A binder at this site on a putative AdoMet-dependent methyltransferase from Streptococcus faced a mixed chemical problem: covering nonpolar side chains, many of them on loops, while accommodating the histidines, charged groups and backbone atoms between them. All structures here were computed, and every effect on binding was a model's judgement of the interface rather than a measurement.

Target sequence: MAKKYDTKAHSEVLEAVQSGHIKPGRTLDLGCGHGRNALYLASLGHEVTAVDINNEATQRIQMIADEESYNVRAGYYDINVSALPGSETFDFILSTVVFMFLDPTQIPAIIQNMQERTAIGGYNLIVCAMDTEEHPCTMPFPFTSEEDELKNYYSDWELIKYNDNLGHLHHLDEYGNPIALQFATMLAKKVT

Starting minibinder, 91 residues: MPERTFAEGLAEAKRKYPDPDSPRGRQIREFEAVLERRGALDLNPTSPANKPRVAALSVEAIREGMEPADMVDLLYLLLYGDDDDDDFAAR

Modelled complex:
């Protein structure tokens, strides 16, 4: 299997760390894949719980973490079918480029679980594809975020960042409009 | 929008990424296997009528090991073809 250890963390994760908002602490990487974000955060001193439906990926993350002496616990978890096991709270919960592949009927419960498992003063970061009136999504994702949808879930939190990220695409539809692939970034802090 | 099937997109993708042992080459062939198993090679993935089925195929690939960010990249490649100047926030 090709190594993914050198894969760079998502740019919004890098920015959240570099801006000084996200500091080492107890961190949950929800849908961690091959560990681009989990291993990066662990290298900075985060105590990372990294969960994904891909057992081979989580086993590989654990092997790398053990070799590098990173504080990582990697394991299987299917976001669509149950709440996160246990009662532990986290200082940072992130999910990047995951939500658009989840069951749309489960999104409210998933977000509620993330919020409940975040300590006061902790953060949630979500990066997810959007479908808006101005920029309809042409990619066939099971779920896309509507304008303001992620922001509205976090209305009781301190909103640190909420922006769209419209890709630079060179293909046109039949009306001459650029094909859009827009992503929302939502970073919020739990204040109560 | 391009009017093409997954089979046509796969042929183009394999020409751009011919090495089956490269990361992208493996991803292409892993998703191709899902498409073959589900009889979906002849689908037009940009057709709105096919959206639910394409979404399900993508989820199946992810459950079998495709990283979601790689799945976004691969769908983009298969639907539209890759352009070196294209950029989007899946990374």
């Amino acid at each position: 299997m090709a190594k993914k250890y050198d894969t760079k963390a998502h740019s919004e994760v890098l920015e959240a760390v570099q801006s000084g908002h996200i500091k080492p602490g107890r961190t949950l990487d929800l849908g961690c894949g091959h560990g681009r974000n989990a291993l990066y955060l662990a290298s900075l001193g985060h105590e990372v719980t990294a969960v994904d439906i891909n057992n081979e990926a989580t086993q590989r993350i654990q092997m790398i973490a053990d070799e590098e002496s990173y504080n990582v616990r990697a394991g299987y978890y299917d976001i669509n079918v149950s709440a996160l096991p246990g009662s532990e709270t986290f200082d940072f919960i992130l999910s990047t480029v995951v939500f658009m592949f989840l069951d749309p009927t489960q999104i409210p419960a998933i977000i509620q679980n993330m919020q409940e498992r975040t300590a006061i003063g902790g953060y949630n970061l979500i990066v997810c594809a959007m479908d808006t009136e101005e920029h309809p999504c042409t990619m066939p994702f099971p779920f896309t975020s509507e304008e303001d949808e992620l922001k509205n879930y976090y209305s009781d939190w301190e909103l640190i960042k909420y922006n769209d990220n419209l890709g630079h695409l060179h293909h046109l539809d039949e009306y001459g409009n650029p094909i859009a692939l827009q992503f929302a970034t939502m970073l919020a802090k739990k204040v109560t | 929008m391009p009017e093409r099937t997954f089979a046509e997109g796969l042929a183009e993708a394999k020409r751009k990424y011919p090495d089956p042992d490269s990361p992208r080459g493996r991803q292409i062939r892993e998703f191709e296997a899902v498409l073959e198993r589900r009889g979906a090679l002849d689908l037009n993935p940009t057709s709105p009528a096919n959206k639910p089925r394409v979404a399900a195929l993508s989820v199946e690939a992810i459950r079998e090991g495709m990283e979601p960010a790689d799945m976004v990249d691969l769908l983009y490649l298969l639907l539209y073809g890759d352009d070196d100047d294209d950029d989007f926030a899946a990374r």

Each trial mutated the best design so far, called the parent. Mutated residues always belong to the binder, and the residues they touch belong to the target.

Trial 1 combined V59I and I62Q in helix 3 with L79Q in helix 4. Ile62 had rested on Phe101, while Val59 and Leu79 only grazed the target. When it came to these mutations, predicted binding got worse. The pose shifted, with Ile59 meeting Asp103 and Pro142, Gln79 meeting Pro140, and Gln62 hydrogen-bonding to the Phe101 backbone. That bond may have been a poor exchange for nonpolar cover on the ring.

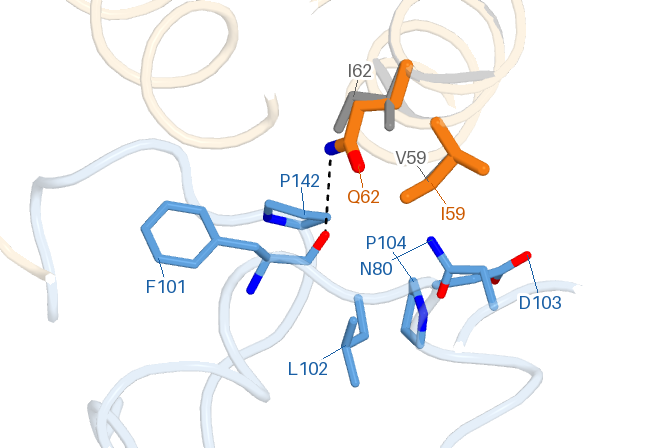
V59I and I62Q near target Phe101, Asp103 and Pro142, with old side chains gray, new ones orange and target residues blue. Only one of the repeated predictions is pictured each time, with dashes for its possible hydrogen bonds; a bond that most other predictions lack is treated as absent in the text.

Trial 2 placed D83Y, A90V and R91S in the tail. Asp83 had touched His170, Ala90 had met Phe183 and bonded through its backbone to Arg36, and Arg91 had made only glancing contact. Predicted affinity fell sharply. Ser91 gained a backbone bond to His10, but Tyr83 and Val90 hardly engaged. Branched valine perhaps did not fit where alanine had.

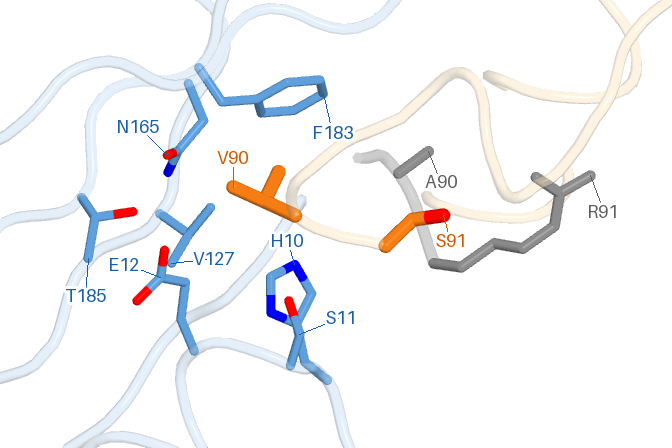
A90V and R91S near target His10, Ser11 and Phe183.

Trial 3 tried K51W, D86S and A89E. Lys51 in helix 3 had lain against Pro140, Asp86 against Leu169 and His170, and Ala89 against His10 and Phe183. Under these mutations, modelled binding was worse. Trp51 spread across Thr138, Met139 and Pro140, whereas Ser86 and Glu89 nearly let go. The added aromatic surface apparently failed to offset the other changes.

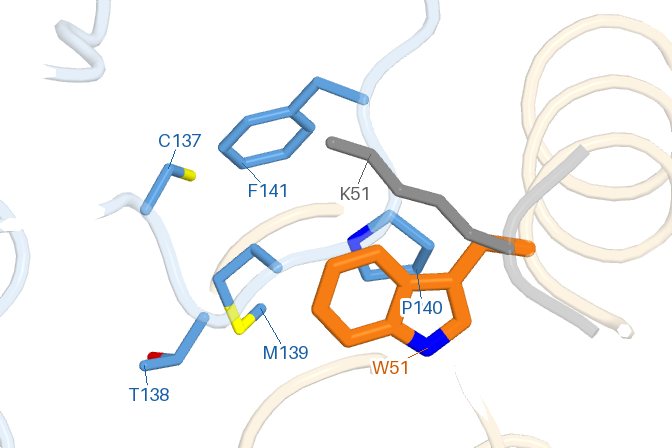
K51W beside target Thr138, Met139 and Pro140.

Trial 4 introduced K51R, E67D and P68S. Lys51 had touched Pro140, loop residue Glu67 had hydrogen-bonded to His34, and Pro68 in helix 4 had sat on Phe101. With this set, predicted binding got better, and the variant became the parent. Arg51 reached Thr138 as well as Pro140, while the shorter Asp67 only brushed Gly33 and His34. Ser68 stayed on Phe101 and bonded to the Val97 backbone. Serine can donate a hydrogen bond where proline cannot, a plausible benefit that was not tested alone.

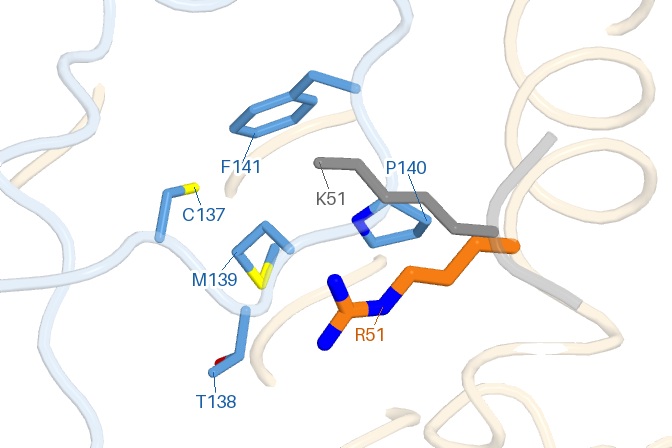
K51R beside target Thr138 and Pro140.

Trial 5 made P2Y, V54W and D82H. Pro2 had lacked a steady partner, Val54 in helix 3 had touched Pro140, and Asp82 in the tail had touched His171. The affinity prediction dropped steeply. Tyr2 found Asp173 and Trp54 remained on Pro140, but His82 disengaged and binder Tyr80 lost His171. Either that loss or the bulk at position 54 could have been responsible.

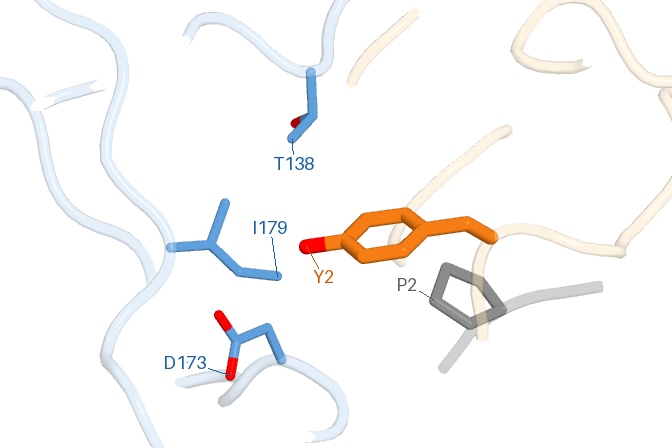
P2Y near target Asp173 and Ile179.

Trial 6 paired V54A with R63Y, both in helix 3. Val54 had contacted Pro140, and Arg63 had lain on Ile53 while forming a salt bridge with Asp78. Under this pair, computed binding was better, and both mutations were carried forward. Ala54 still reached Pro140, and its binder neighbor Ala55 gained Phe141. Tyr63 leaned on Ile53 and Asp78 and hydrogen-bonded to Asp78 and Asn80. A ring tipped with a hydroxyl seemed suited to this partly polar patch, and alanine may have let the helix settle closer.

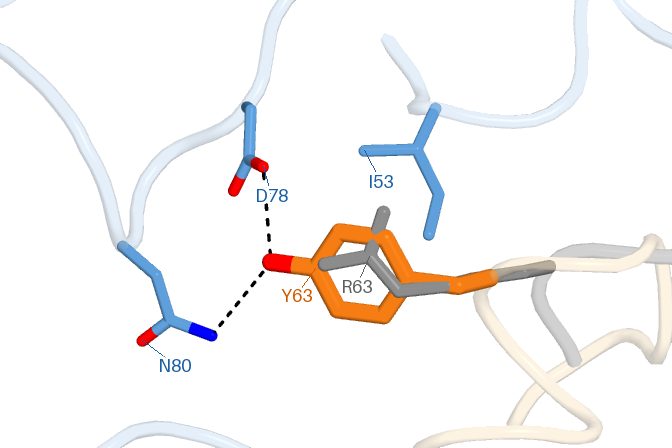
R63Y with target Ile53, Asp78 and Asn80.

Trial 7 tested Y80F and F88R. Tyr80 in helix 4 had bonded to Thr138 and touched His171 and Ile179, while Phe88 in the tail had covered Leu169, Leu181 and Phe183. Here, predicted binding stayed about where it was, and the parent was kept. Phe80 lost the Thr138 bond but met Met139, and Arg88 had no stable partner. Both the hydroxyl and the tail's ring appeared dispensable.

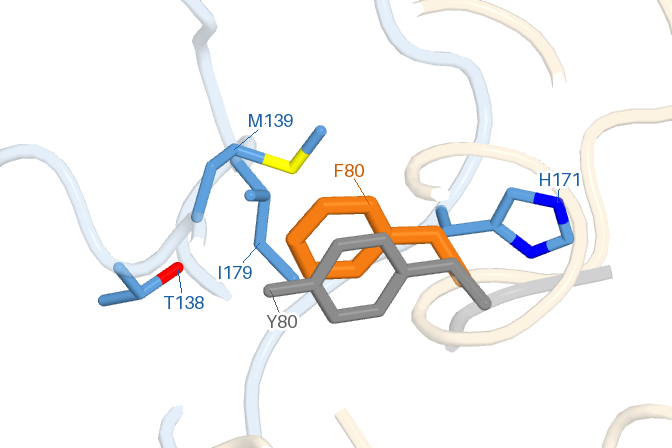
Y80F among target Thr138, Met139, His171 and Ile179.

Trial 8 enlarged three side chains with I62F, A69L and F88W. Ile62 had touched Ile53 and Phe101, Ala69 in helix 4 had touched Val97, and Phe88 had covered its nonpolar patch. Predicted affinity was far lower. Phe62 kept the same partners, Leu69 only skimmed Arg36 and Val97, and Trp88 came away. Since losing the Phe88 contacts had been tolerated, crowding at 62 or 69 was the likelier cause.

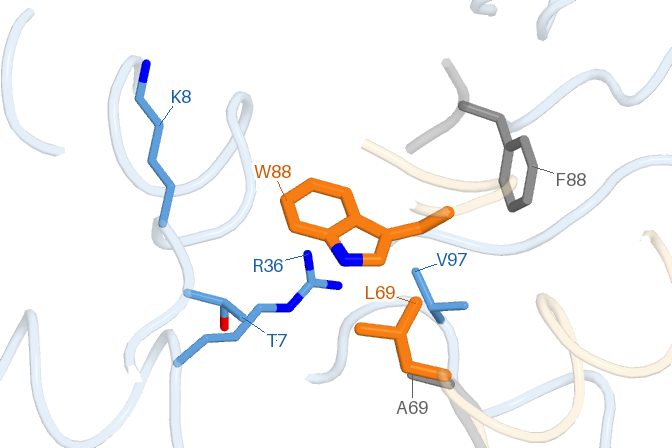
F88W and A69L, shown with target Thr7, Lys8, Arg36 and Val97.

Trial 9 brought together A54L, Y63W and F88L. Ala54 had met Pro140, Tyr63 had bonded to Asp78 and Asn80, and Phe88 had lain around Leu181. Under these mutations, modelled binding was much worse. Leu54 retained Pro140 and Leu88 made little contact. Trp63 still lay against Ile53 and Asp78 but formed neither hydrogen bond, which pointed to the missing hydroxyl, the extra bulk at 54, or both.

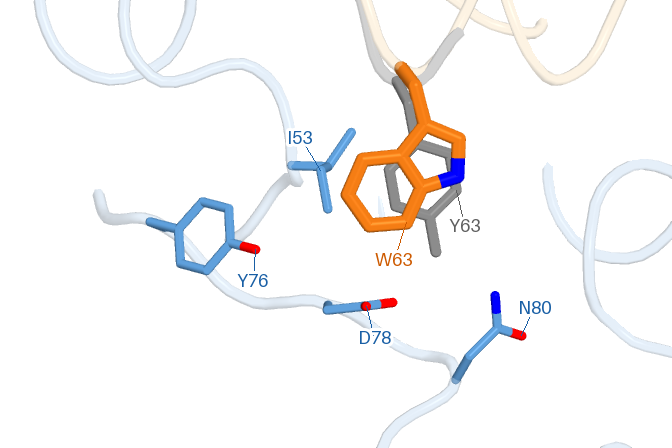
Y63W with target Ile53, Asp78 and Asn80.

Trial 10 used M71E and A90N. Met71 in helix 4 had rested on Phe101, and the Ala90 backbone had bonded to Arg36. For this pair, predicted binding got far worse. The model could not place the binder reliably, so no new contacts could be read. A carboxylate against Phe101 would probably be costly to bury, though Asn90 may also have contributed.

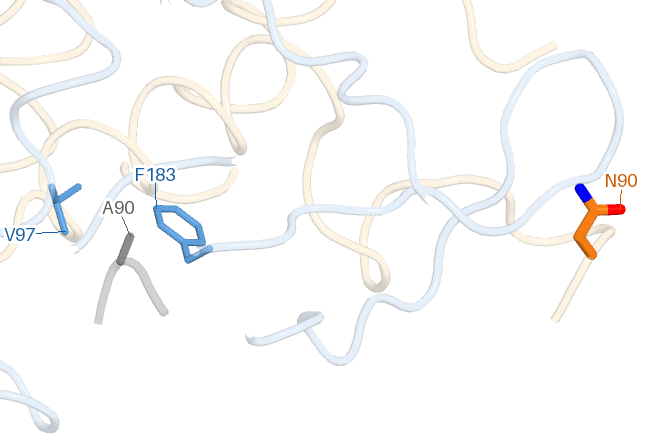
A90N laid onto the parent's pose near target Val97 and Phe183.

Trial 11 comprised M1H, V72W and A90Q. Met1 had skimmed the loop around Asp173, Val72 in helix 4 had touched Phe101 and Phe141, and Ala90 had held Arg36. Computed affinity went down markedly. His1 hardly engaged, Trp72 added Met139, Leu181 and Phe183, and Gln90 traded Arg36 for Glu12, Asn165 and Phe183. These richer contacts did not explain the result, although overfilling or a displaced tail was possible.

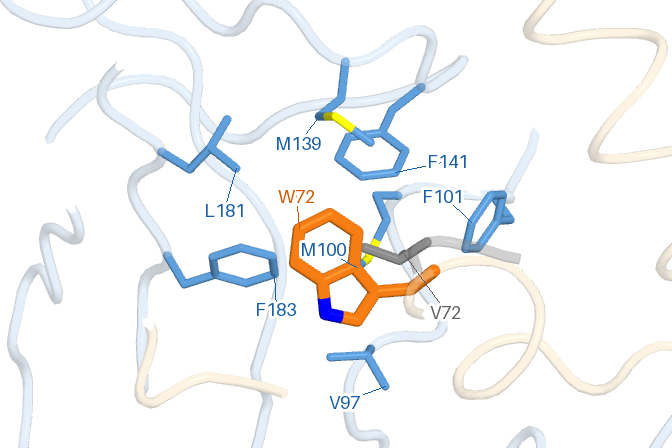
V72W among target Phe101, Met139, Phe141, Leu181 and Phe183.

Trial 12 joined Y80F to D87T and A89L. Tyr80 had bonded to Thr138, and the backbones of Asp87 and Ala89 to His168 and His10, respectively. Under this combination, predicted binding was essentially unaffected, and the parent stood. Those bonds disappeared, but Phe80 met Met139 and Leu89 lay on Leu169 and Phe183, so nonpolar contact may have compensated.

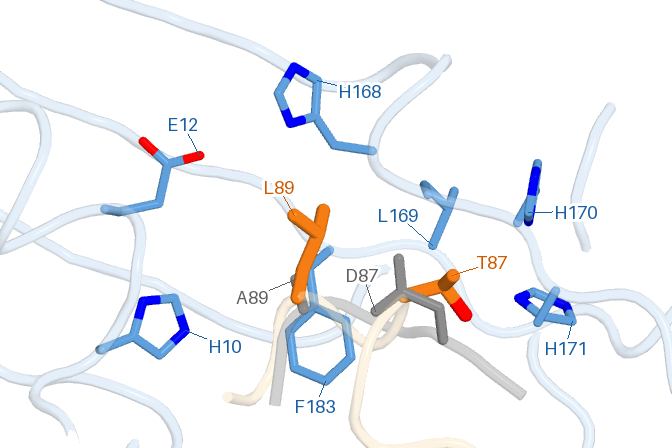
A89L and D87T near target His10, His168, Leu169 and Phe183.

Trial 13 applied Y63R, L79W and D86W. Tyr63 had bonded to Asp78 and Asn80, Leu79 had brushed the Pro140 loop, and Asp86 had bonded to His170. In this case, expected binding got worse. Trp79 settled on Pro140 and Trp86 on Leu169 and Leu181. Arg63 recovered its Asp78 salt bridge without bonding to Asn80, consistent with a preference for tyrosine there.

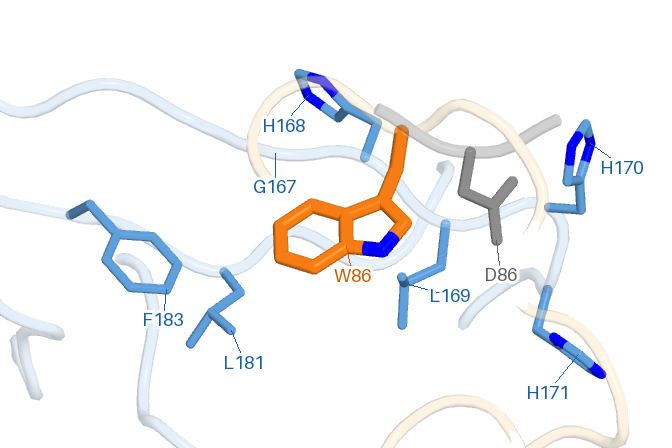
D86W near target Leu169, His170 and Leu181.

Trial 14 altered the tail with F88S and A89Q. Phe88 had covered Leu169, Leu181 and Phe183, and Ala89 had contacted His10, Asn165 and Phe183. The affinity prediction was roughly flat, leaving the parent in place. Ser88 only grazed His168, while Gln89 preserved alanine's contacts. Again the Phe88 ring seemed to contribute little.

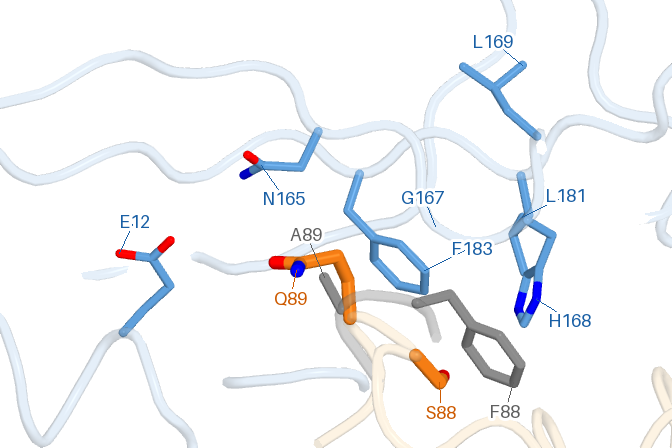
A89Q and F88S near target Asn165, His168 and Phe183.

Trial 15 involved R51I, D67K and A89V. Arg51 had touched Thr138, Asp67 had touched His34, and Ala89 had bonded to His10. Under these mutations, computed binding was far worse. Ile51 moved to Pro140, and Val89 kept only Phe183. Lys67 stayed on His34 but brought a positive charge close to Arg36, making repulsion one likely factor.

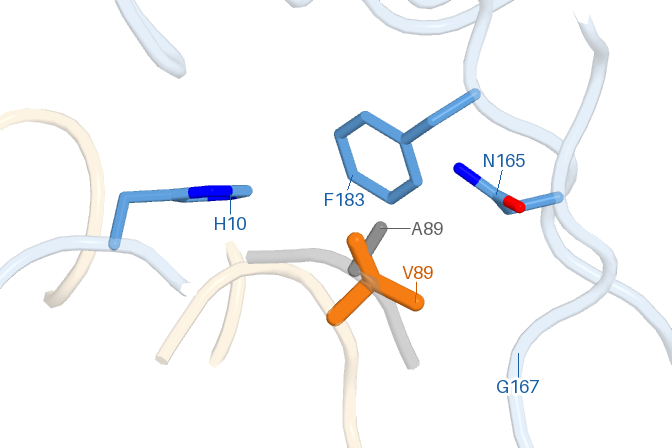
A89V near target His10, Asn165 and Phe183.

Trial 16 coupled S58W with D67H. Ser58 in helix 3 had lightly touched Phe101, and Asp67 had rested on His34. When it came to this pair, predicted binding got much worse. Trp58 lay against Phe101 and Pro140, and His67 contacted His34 and bonded to the Gly33 backbone. Binder Ala55 lost Phe141, suggesting that tryptophan may have propped the helix away.

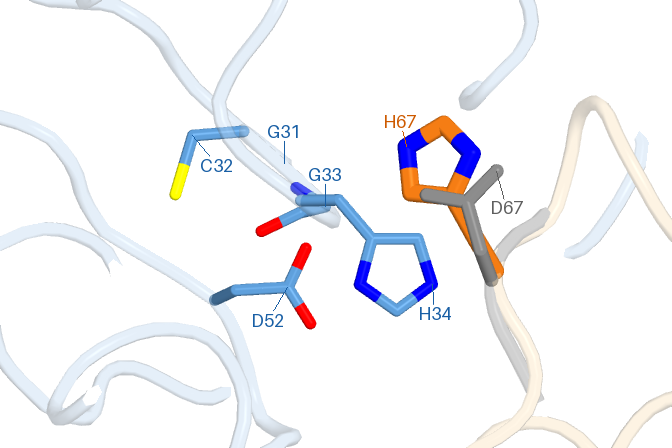
D67H beside target Gly33 and His34.

The best design overall came from trial 6 and carried K51R, V54A, R63Y, E67D and P68S. Its interface was modelled confidently, and its predicted binding was far better than that of the starting design.

Final sequence: MPERTFAEGLAEAKRKYPDPDSPRGRQIREFEAVLERRGALDLNPTSPANRPRAAALSVEAIYEGMDSADMVDLLYLLLYGDDDDDDFAAR

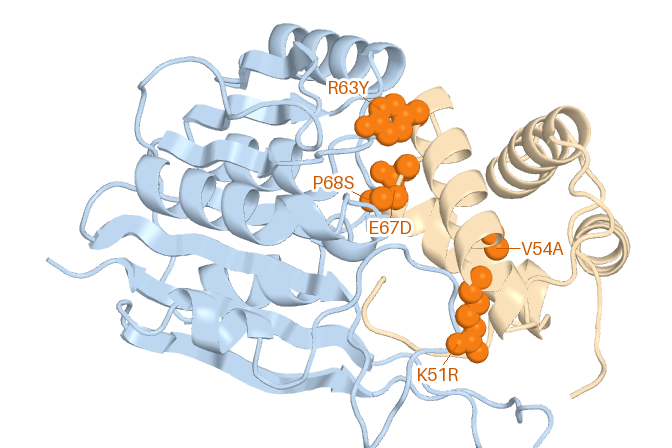
The final complex, with the target pale blue, the binder pale orange and side chains that differ from the start as orange spheres.

The predictions favored a binder that covered target Phe101 and the Pro140 to Pro142 stretch with modest nonpolar side chains: Ala54, Ala55, Ile62, Met71 and Val72. Around these, they favored binder Tyr63 bonding to Asp78 and Asn80, Ser68 bonding to the Val97 backbone, Arg51 beside Thr138, and Asp67 beside His34. The tail lay along the target largely through backbone bonds. Binder positions 80 and 87 to 89 tolerated some substitutions, whereas every variant that replaced Ala90 was predicted to bind far worse.

Because mutations always came in groups, these preferences remained inferences. The predictions argued against bulky side chains at binder positions 54, 58, 62, 69 and 72, polar replacements at 62 and 71, and positive charge at 67 near target Arg36.